# Fitting a Minibinder to a BrnT Family Toxin

This site on a BrnT family toxin from Methylobacteriaceae posed a problem of mixed chemistry. Its many arginines lay alongside polar amides, glutamates and a tryptophan, so a binder had to cover nonpolar surface while compensating charged groups for the water they lost.

Target sequence: MDFEFDPAKDARVRAQRGFGFADAVAIFAGPVLERRDTRQEYGEVRIIATGQARGVFYTVVYTDRGAVRRIITAWPANEKERAAWHASR

Starting 90-residue minibinder: QIEFKESKYEDDEEARSALEKVKKFLEKNGYTPVRVELVGPDEDGDPAADFEVYLDNGEVAYYLPEDDSGSVYLRVDGKSYSLDENGKLQ

Structure prediction before any mutation:
Amino acid sequence: MDFEFDPAKDARVRAQRGFGFADAVAIFAGPVLERRDTRQEYGEVRIIATGQARGVFYTVVYTDRGAVRRIITAWPANEKERAAWHASR
Amino acid sequence: QIEFKESKYEDDEEARSALEKVKKFLEKNGYTPVRVELVGPDEDGDPAADFEVYLDNGEVAYYLPEDDSGSVYLRVDGKSYSLDENGKLQ
């Protein structure tokens, strides 16, 4: 799975949130809980995925463009998202 | 009074609701918000764009809506918080 993202967005996320998209995409190496992002009509399918990497839970918004997964944004998973992930095991 | 900087998201009700929750949380925890700024559009046009809240002590808090549930991610003073749809820490 190849990943891509807006480098300017990634730089802002690193500065503001303390992690980058490269850290967050590690969740896709293990189990993820996914749902469709319906906050707007984006003209593409966007997925919200919660998973764990190196002891840290992330939630990642992505869209697949062919063989490449494009990362839109990411944040540290909240308690509800972590609980849902655990319950799905 | 917080100045809401005019931007392409000025009519975004979700962004305004999130700001009110964030403002109340910051004030309750001893911070004084003085200005909010929408961090510009990214390549993907993310409608839940990042916001920076400038504090009177020179610090900058950062927030975004997390998902369609009304939850809000907030980072200030090197600490991360999640607020639920009612603005409560979760």

All structures and binding effects here were computed, not measured. Each mutant was compared with its parent, the best design up to that point.

## 1. Lys8Pro/Tyr62Phe/Asp67Pro

With Lys8Pro/Tyr62Phe/Asp67Pro, predicted affinity rose. Binder loop residue Asp67 had formed a salt bridge with target Arg35 but sat near Glu81, a like charge. Proline kept the contact with target Trp75 and added Arg39 and Ile48, suggesting that nonpolar packing suited this spot. On binder strand 3, Phe62 touched target Arg17 as well as Gln16, while binder position 8 made no lasting contact. All three mutations were carried forward, their separate effects unknown.

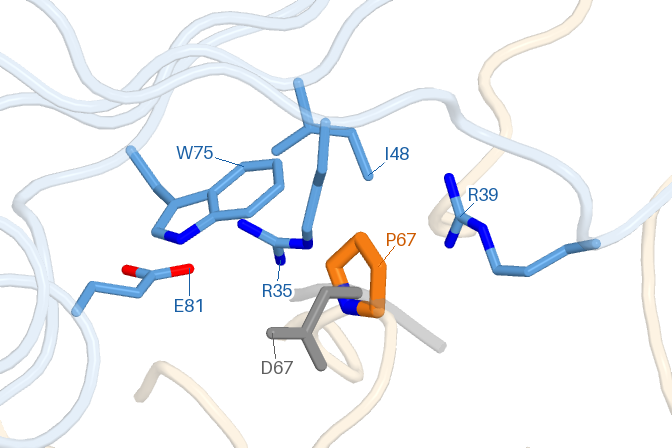
Asp67Pro near target Arg35, Arg39, Ile48, Trp75 and Glu81, with the old side chain gray, the new one orange and target residues blue. Here and below, any dashes link polar atoms that lie close in one sampled model; some don't hold up in repeat predictions, and the text doesn't count them.

## 2. Pro47Tyr/Phe62Asn

When Pro47Tyr/Phe62Asn was introduced, predicted binding declined. Binder loop residue Pro47 had rested on target Tyr42, and binder Phe62 on target Gln16 and Arg17. The mutant could not be placed reliably, so no new contacts explained the loss.

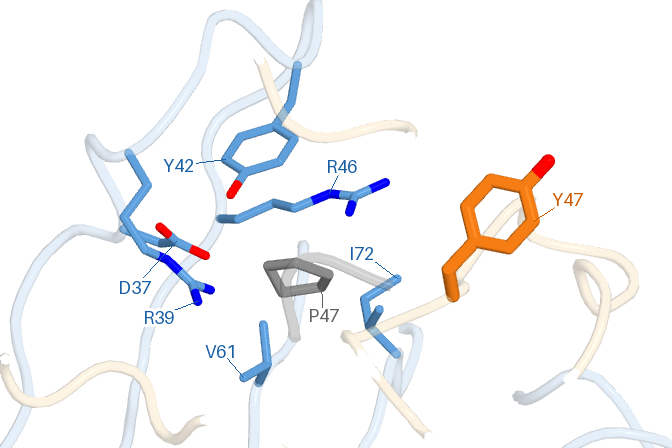
Pro47Tyr, laid onto the parent's pose, near target Arg39, Tyr42 and Arg46.

## 3. Asp44Glu/Glu66Pro/Ser82Gln

The Asp44Glu/Glu66Pro/Ser82Gln form performed worse than the parent in the model. Lengthening binder loop residue 44 kept its salt bridge to target Arg70 but lost the one to Arg65. Binder Pro66 gave up glutamate's hydrogen bond to target Asn78. A new bond from Gln82, on binder strand 5, to the target's Pro76 backbone apparently did not compensate.

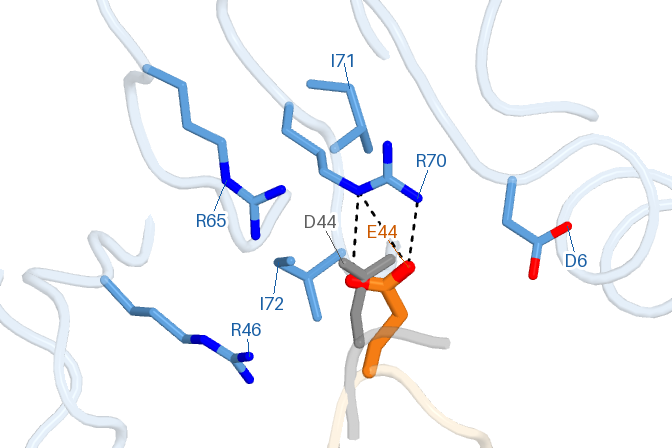
Asp44Glu near target Arg46, Arg65, Arg70 and Ile72.

## 4. Gly45Asp/Glu66Met/Tyr73Val

Per the model, Gly45Asp/Glu66Met/Tyr73Val probably impaired recognition severely. On binder strand 4, Tyr73 had lain against target Arg17 and Pro76, which a short valine might not span. Binder Glu66 had hydrogen-bonded to target Asn78, and binder Gly45 had grazed target Arg46. Without a dependable mutant structure, the cause remained open.

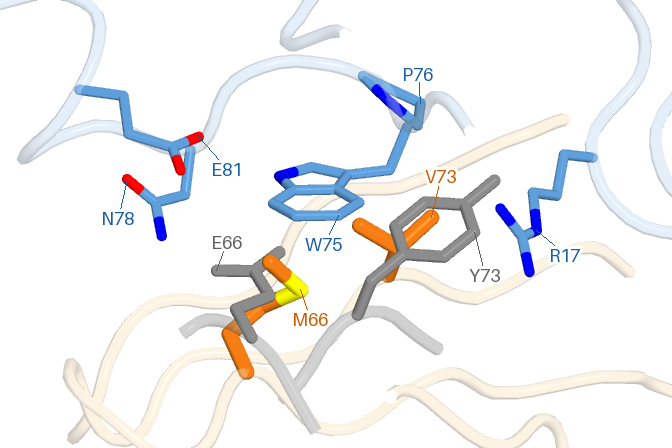
Glu66Met and Tyr73Val near target Arg17, Trp75, Pro76 and Asn78.

## 5. Glu66Leu/Ser71Asp

The predicted outcome for Glu66Leu/Ser71Asp was a large gain. In the binder loop, Leu66 surrendered a hydrogen bond to target Asn78, but removed a like charge near Glu81 and covered Pro76 along with Trp75 and Asn78. Binder Ser71 had only brushed target Asn78, whereas aspartate lay against it and hydrogen-bonded to the Glu79 backbone, despite that residue's negative charge.

The binder also shifted, bringing its Asp46 into a salt bridge with target Arg17 and its Pro47 onto target Trp75. Nonpolar packing and the backbone bond may both have helped. This mutant became the parent.

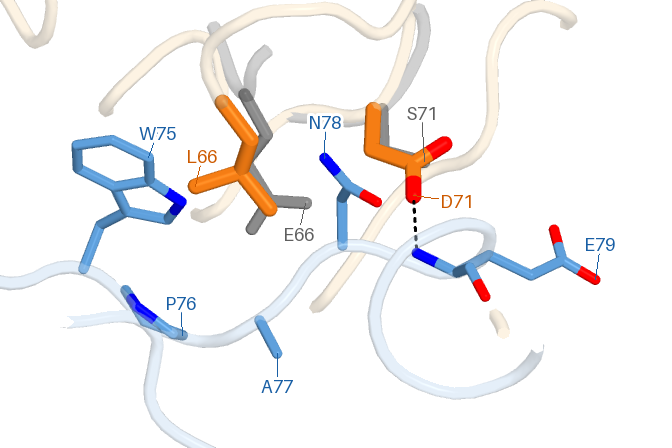
Glu66Leu and Ser71Asp near target Trp75, Pro76, Asn78 and Glu79, with the old binder laid onto the new pose.

## 6. Asp44Glu/Ser80Asn

With Asp44Glu/Ser80Asn, predicted affinity fell steeply. Binder residue 44 traded its backbone hydrogen bond with target Arg46 for contact with Arg70, while Asn80, on binder strand 5, gained only glancing contacts. The binder moved, and its Asp46 lost both target Arg17 and Thr73.

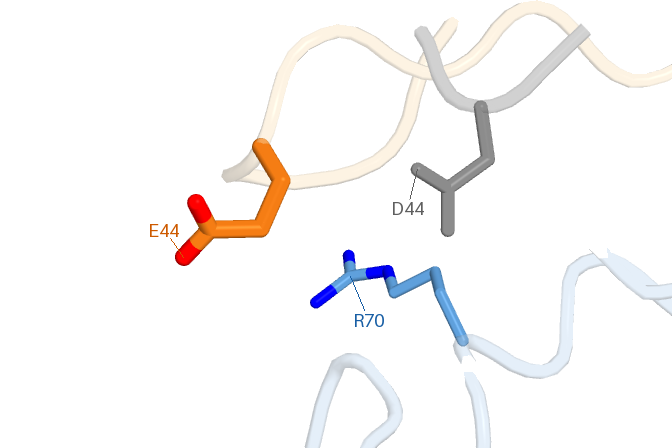
Asp44Glu beside target Arg70, in the mutant's pose.

## 7. Asp50Asn/Leu64Val

When Asp50Asn/Leu64Val entered the parent, modelled binding declined sharply. Both original residues had held target Arg17, loop residue Asp50 through a salt bridge and strand residue Leu64 through packing. In the shifted complex, neutral Asn50 bonded to target Gln16 and Val64 met target Trp75. Releasing the arginine was plausibly costly.

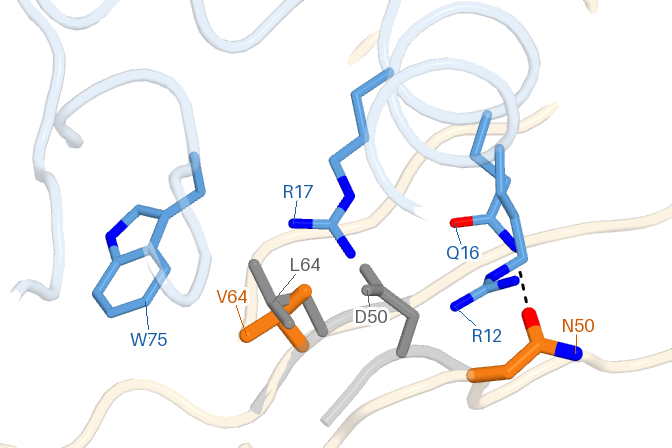
Asp50Asn and Leu64Val near target Arg12, Gln16, Arg17 and Trp75, in the mutant's pose.

## 8. Leu66Pro/Ser80Asn

The Leu66Pro/Ser80Asn form was predicted to perform far worse than the parent. Binder Leu66 had covered target Trp75, Pro76 and Asn78, but proline scarcely reached the tryptophan, and the pose changed. Binder Asn80 only skimmed target Arg17, apparently offering little in return.

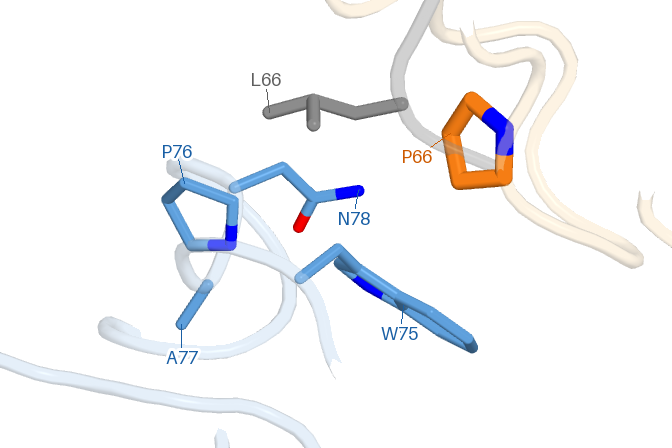
Leu66Pro near target Trp75, Pro76 and Asn78.

## 9. Asp12Lys/Asp44Glu/Asp71Ser

By computation, Asp12Lys/Asp44Glu/Asp71Ser probably weakened recognition greatly. Restoring binder Ser71 removed the bond to the target's Glu79 backbone. Binder Glu44 gained a salt bridge with target Arg70 but approached the like-charged Asp6, so either change could have hurt. Binder residue 12 had no steady partner before or after.

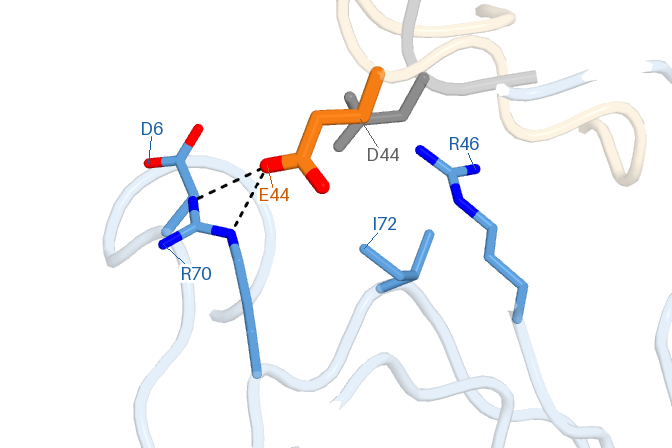
Asp44Glu near target Asp6, Arg46, Arg70 and Ile72.

## 10. Asp50Thr/Leu66Met/Tyr73Phe

The computed outcome for Asp50Thr/Leu66Met/Tyr73Phe was a heavy loss. Threonine lacked the charge that had paired with target Arg17, phenylalanine lacked the hydroxyl that likely bonded to its backbone, and methionine replaced the leucine on target Trp75. No trustworthy pose emerged to show which mattered.

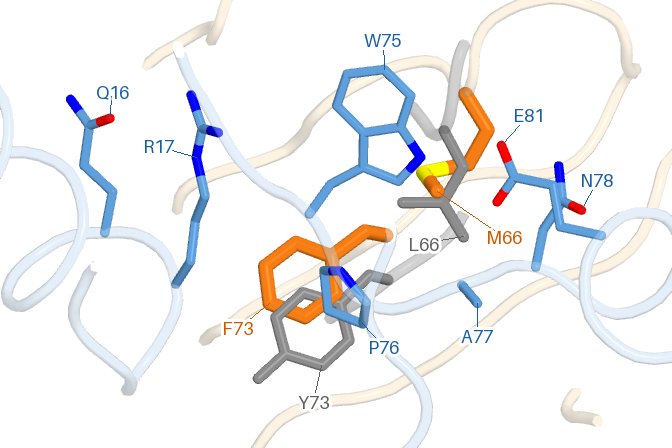
Leu66Met and Tyr73Phe near target Arg17, Trp75, Pro76 and Asn78.

## 11. Asp71Ser/Lys88Glu

Under Asp71Ser/Lys88Glu, the modelled interface became much weaker. Binder Ser71 again missed the target's Glu79 backbone, and binder Asp46 lost its salt bridge to target Arg17. Because binder position 88 made no stable contact in either form, this pointed to Asp71 as important, although a longer-range effect of the charge reversal remained possible.

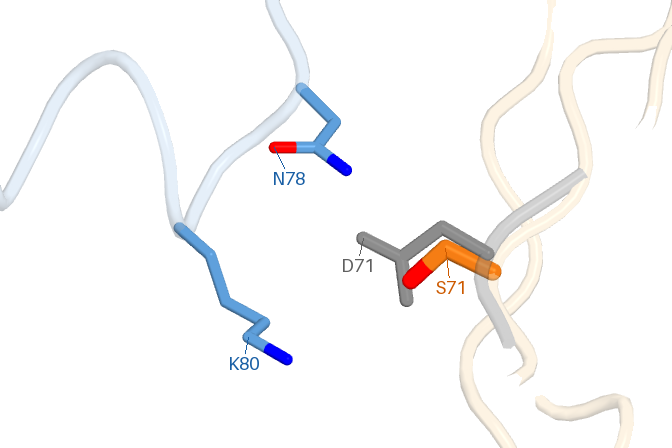
Asp71Ser near target Asn78 and Lys80, in the mutant's pose.

## 12. Pro67Ile/Tyr73Trp

With Pro67Ile/Tyr73Trp, expected affinity dropped far below the parent's. Both larger side chains still found target surface as the binder moved. However, binder position 67 lost a backbone hydrogen bond with target Asn78, and position 73 lost its bond to the target's Arg17 backbone. Bulk seemed a poor substitute for these directional contacts.

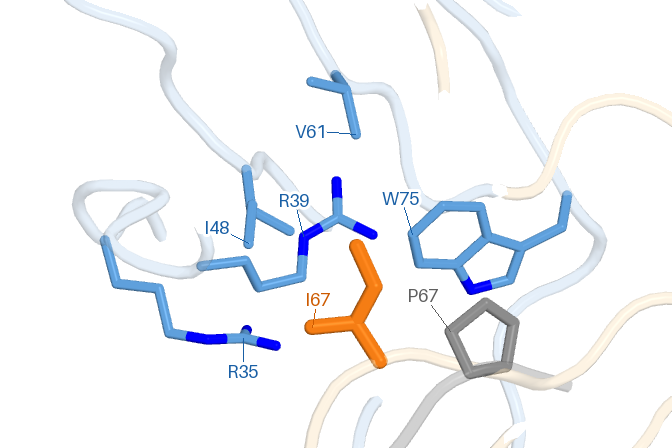
Pro67Ile near target Arg39, Ile48 and Trp75.

## 13. Ala48Asp/Asp50His

When Ala48Asp/Asp50His was introduced, predicted binding declined greatly. Binder loop residue 48, previously marginal, gained a salt bridge to target Arg39. Binder His50 engaged target Gln16 but not Arg17, which also lost binder Asp46 in the altered pose. One ion pair apparently could not stand in for the others.

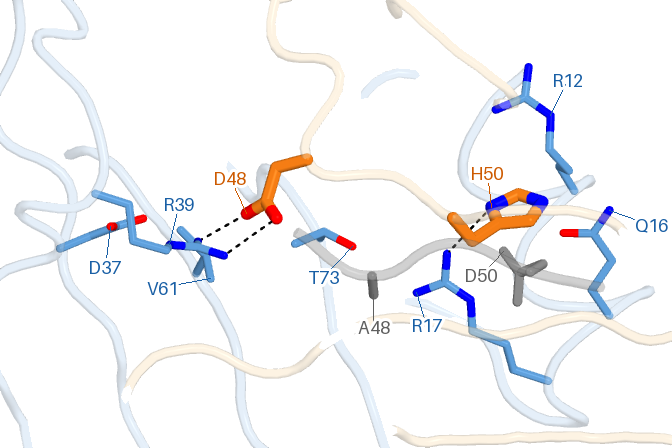
Ala48Asp and Asp50His near target Gln16, Arg17 and Arg39.

## 14. Asp44Glu/Asp71Ser/Ser80Asn

The Asp44Glu/Asp71Ser/Ser80Asn form fared far worse than the parent in the model. Binder Glu44 paired with target Arg70, and binder Asn80 grazed target Arg17. Yet the repositioned binder lost the backbone hydrogen bonds linking its positions 44 and 71 to target Arg46 and Glu79, perhaps the more valuable contacts.

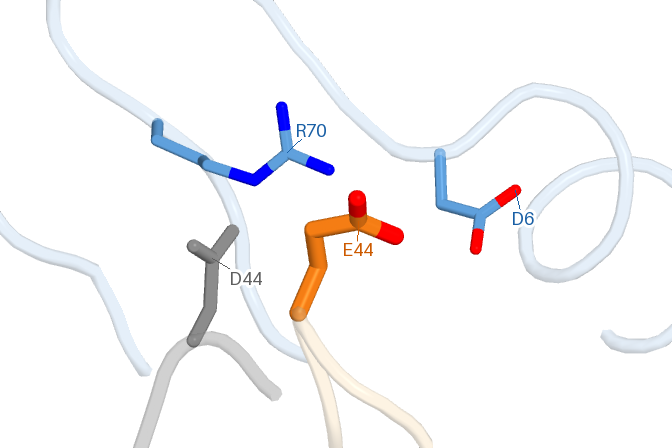
Asp44Glu near target Asp6 and Arg70, in the mutant's pose.

## 15. Gly45Leu/Asp50Glu/Gln90Phe

Per the model, Gly45Leu/Asp50Glu/Gln90Phe probably damaged recognition badly. Binder Glu50 still paired with target Arg17 and added Lys9, so keeping that charge was not sufficient. Binder Leu45 found no steady partner, and terminal Phe90 exchanged a hydrogen bond to target Glu79 for packing. The pose shifted, and the contacts singled out no cause.

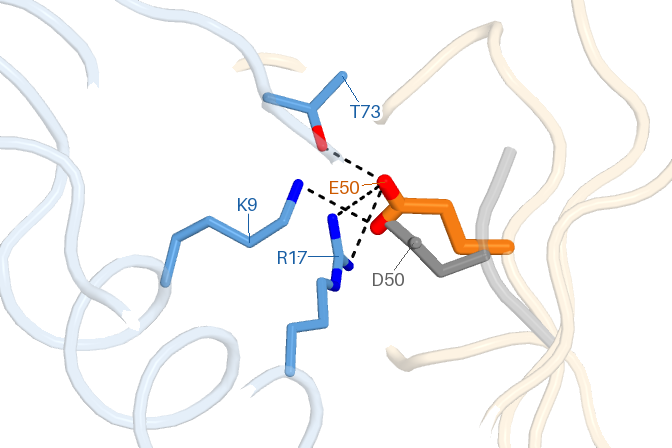
Asp50Glu near target Lys9, Arg17 and Thr73, in the mutant's pose.

## 16. Glu52Leu/Leu66Phe

The predicted result of Glu52Leu/Leu66Phe was a large loss. On binder strand 2, leucine could not reproduce glutamate's hydrogen bond to target Gln16. In the displaced binder, Phe66 retained target Trp75 but lost Pro76 and Asn78, suggesting that shape mattered alongside hydrophobicity.

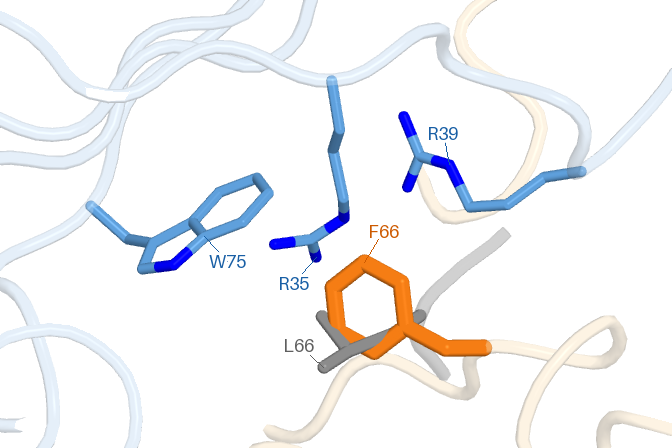
Leu66Phe near target Arg35, Arg39 and Trp75, in the mutant's pose.

## 17. Glu52Asp/Leu64Ser/Ser69Asn

Under Glu52Asp/Leu64Ser/Ser69Asn, the computed interface became far weaker. The shorter binder Asp52 left target Gln16 for Arg12, binder Ser64 replaced packing against target Arg17 with a hydrogen bond, and binder Asn69 loosened the loop's contact with target Asn78. The new polar contacts seemingly did not repay these losses or the accompanying shift in pose.

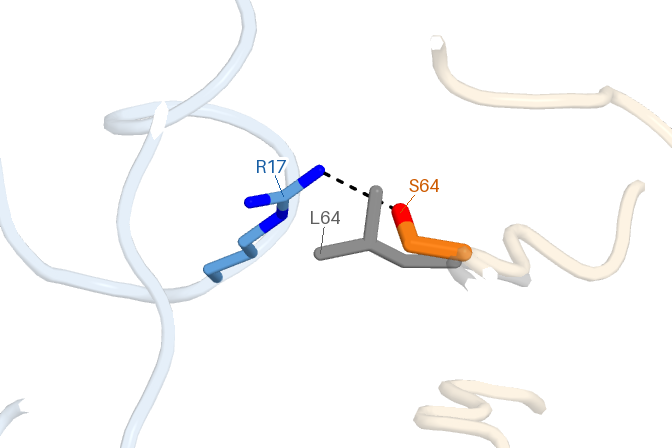
Leu64Ser beside target Arg17, in the mutant's pose.

## What the target wanted from a binder

The best design was mutant 5, which carried Lys8Pro/Tyr62Phe/Glu66Leu/Asp67Pro/Ser71Asp and was predicted to bind far better than the start, with a confidently modelled interface.

Final sequence: QIEFKESPYEDDEEARSALEKVKKFLEKNGYTPVRVELVGPDEDGDPAADFEVYLDNGEVAFYLPLPDSGDVYLRVDGKSYSLDENGKLQ

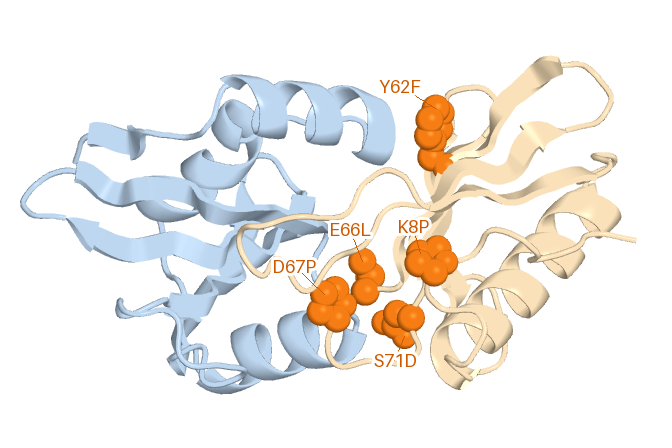
The final complex, with the target pale blue, the binder pale orange and side chains that differ from the start as orange spheres.

The predictions favored surrounding target Arg17 with binder Asp46 and Asp50 for charge, Leu64 and Arg75 for packing, and Tyr73 for both packing and a bond to its backbone. Binder Glu52 hydrogen-bonded to neighboring target Gln16, while binder Asp42 and Asp68 met the target's outlying positive charges.

Along target Trp75 to Glu79, they favored nonpolar Leu66 and Pro67 in the binder, with Asp71 accepting a backbone hydrogen bond. Because mutations always came in groups, individual preferences remained inferences. Within that limit, the predictions argued against lengthening binder Asp44, replacing Asp50 or Tyr73, shrinking Leu64, reshaping Leu66 or returning Asp71 to serine, even where new salt bridges appeared elsewhere.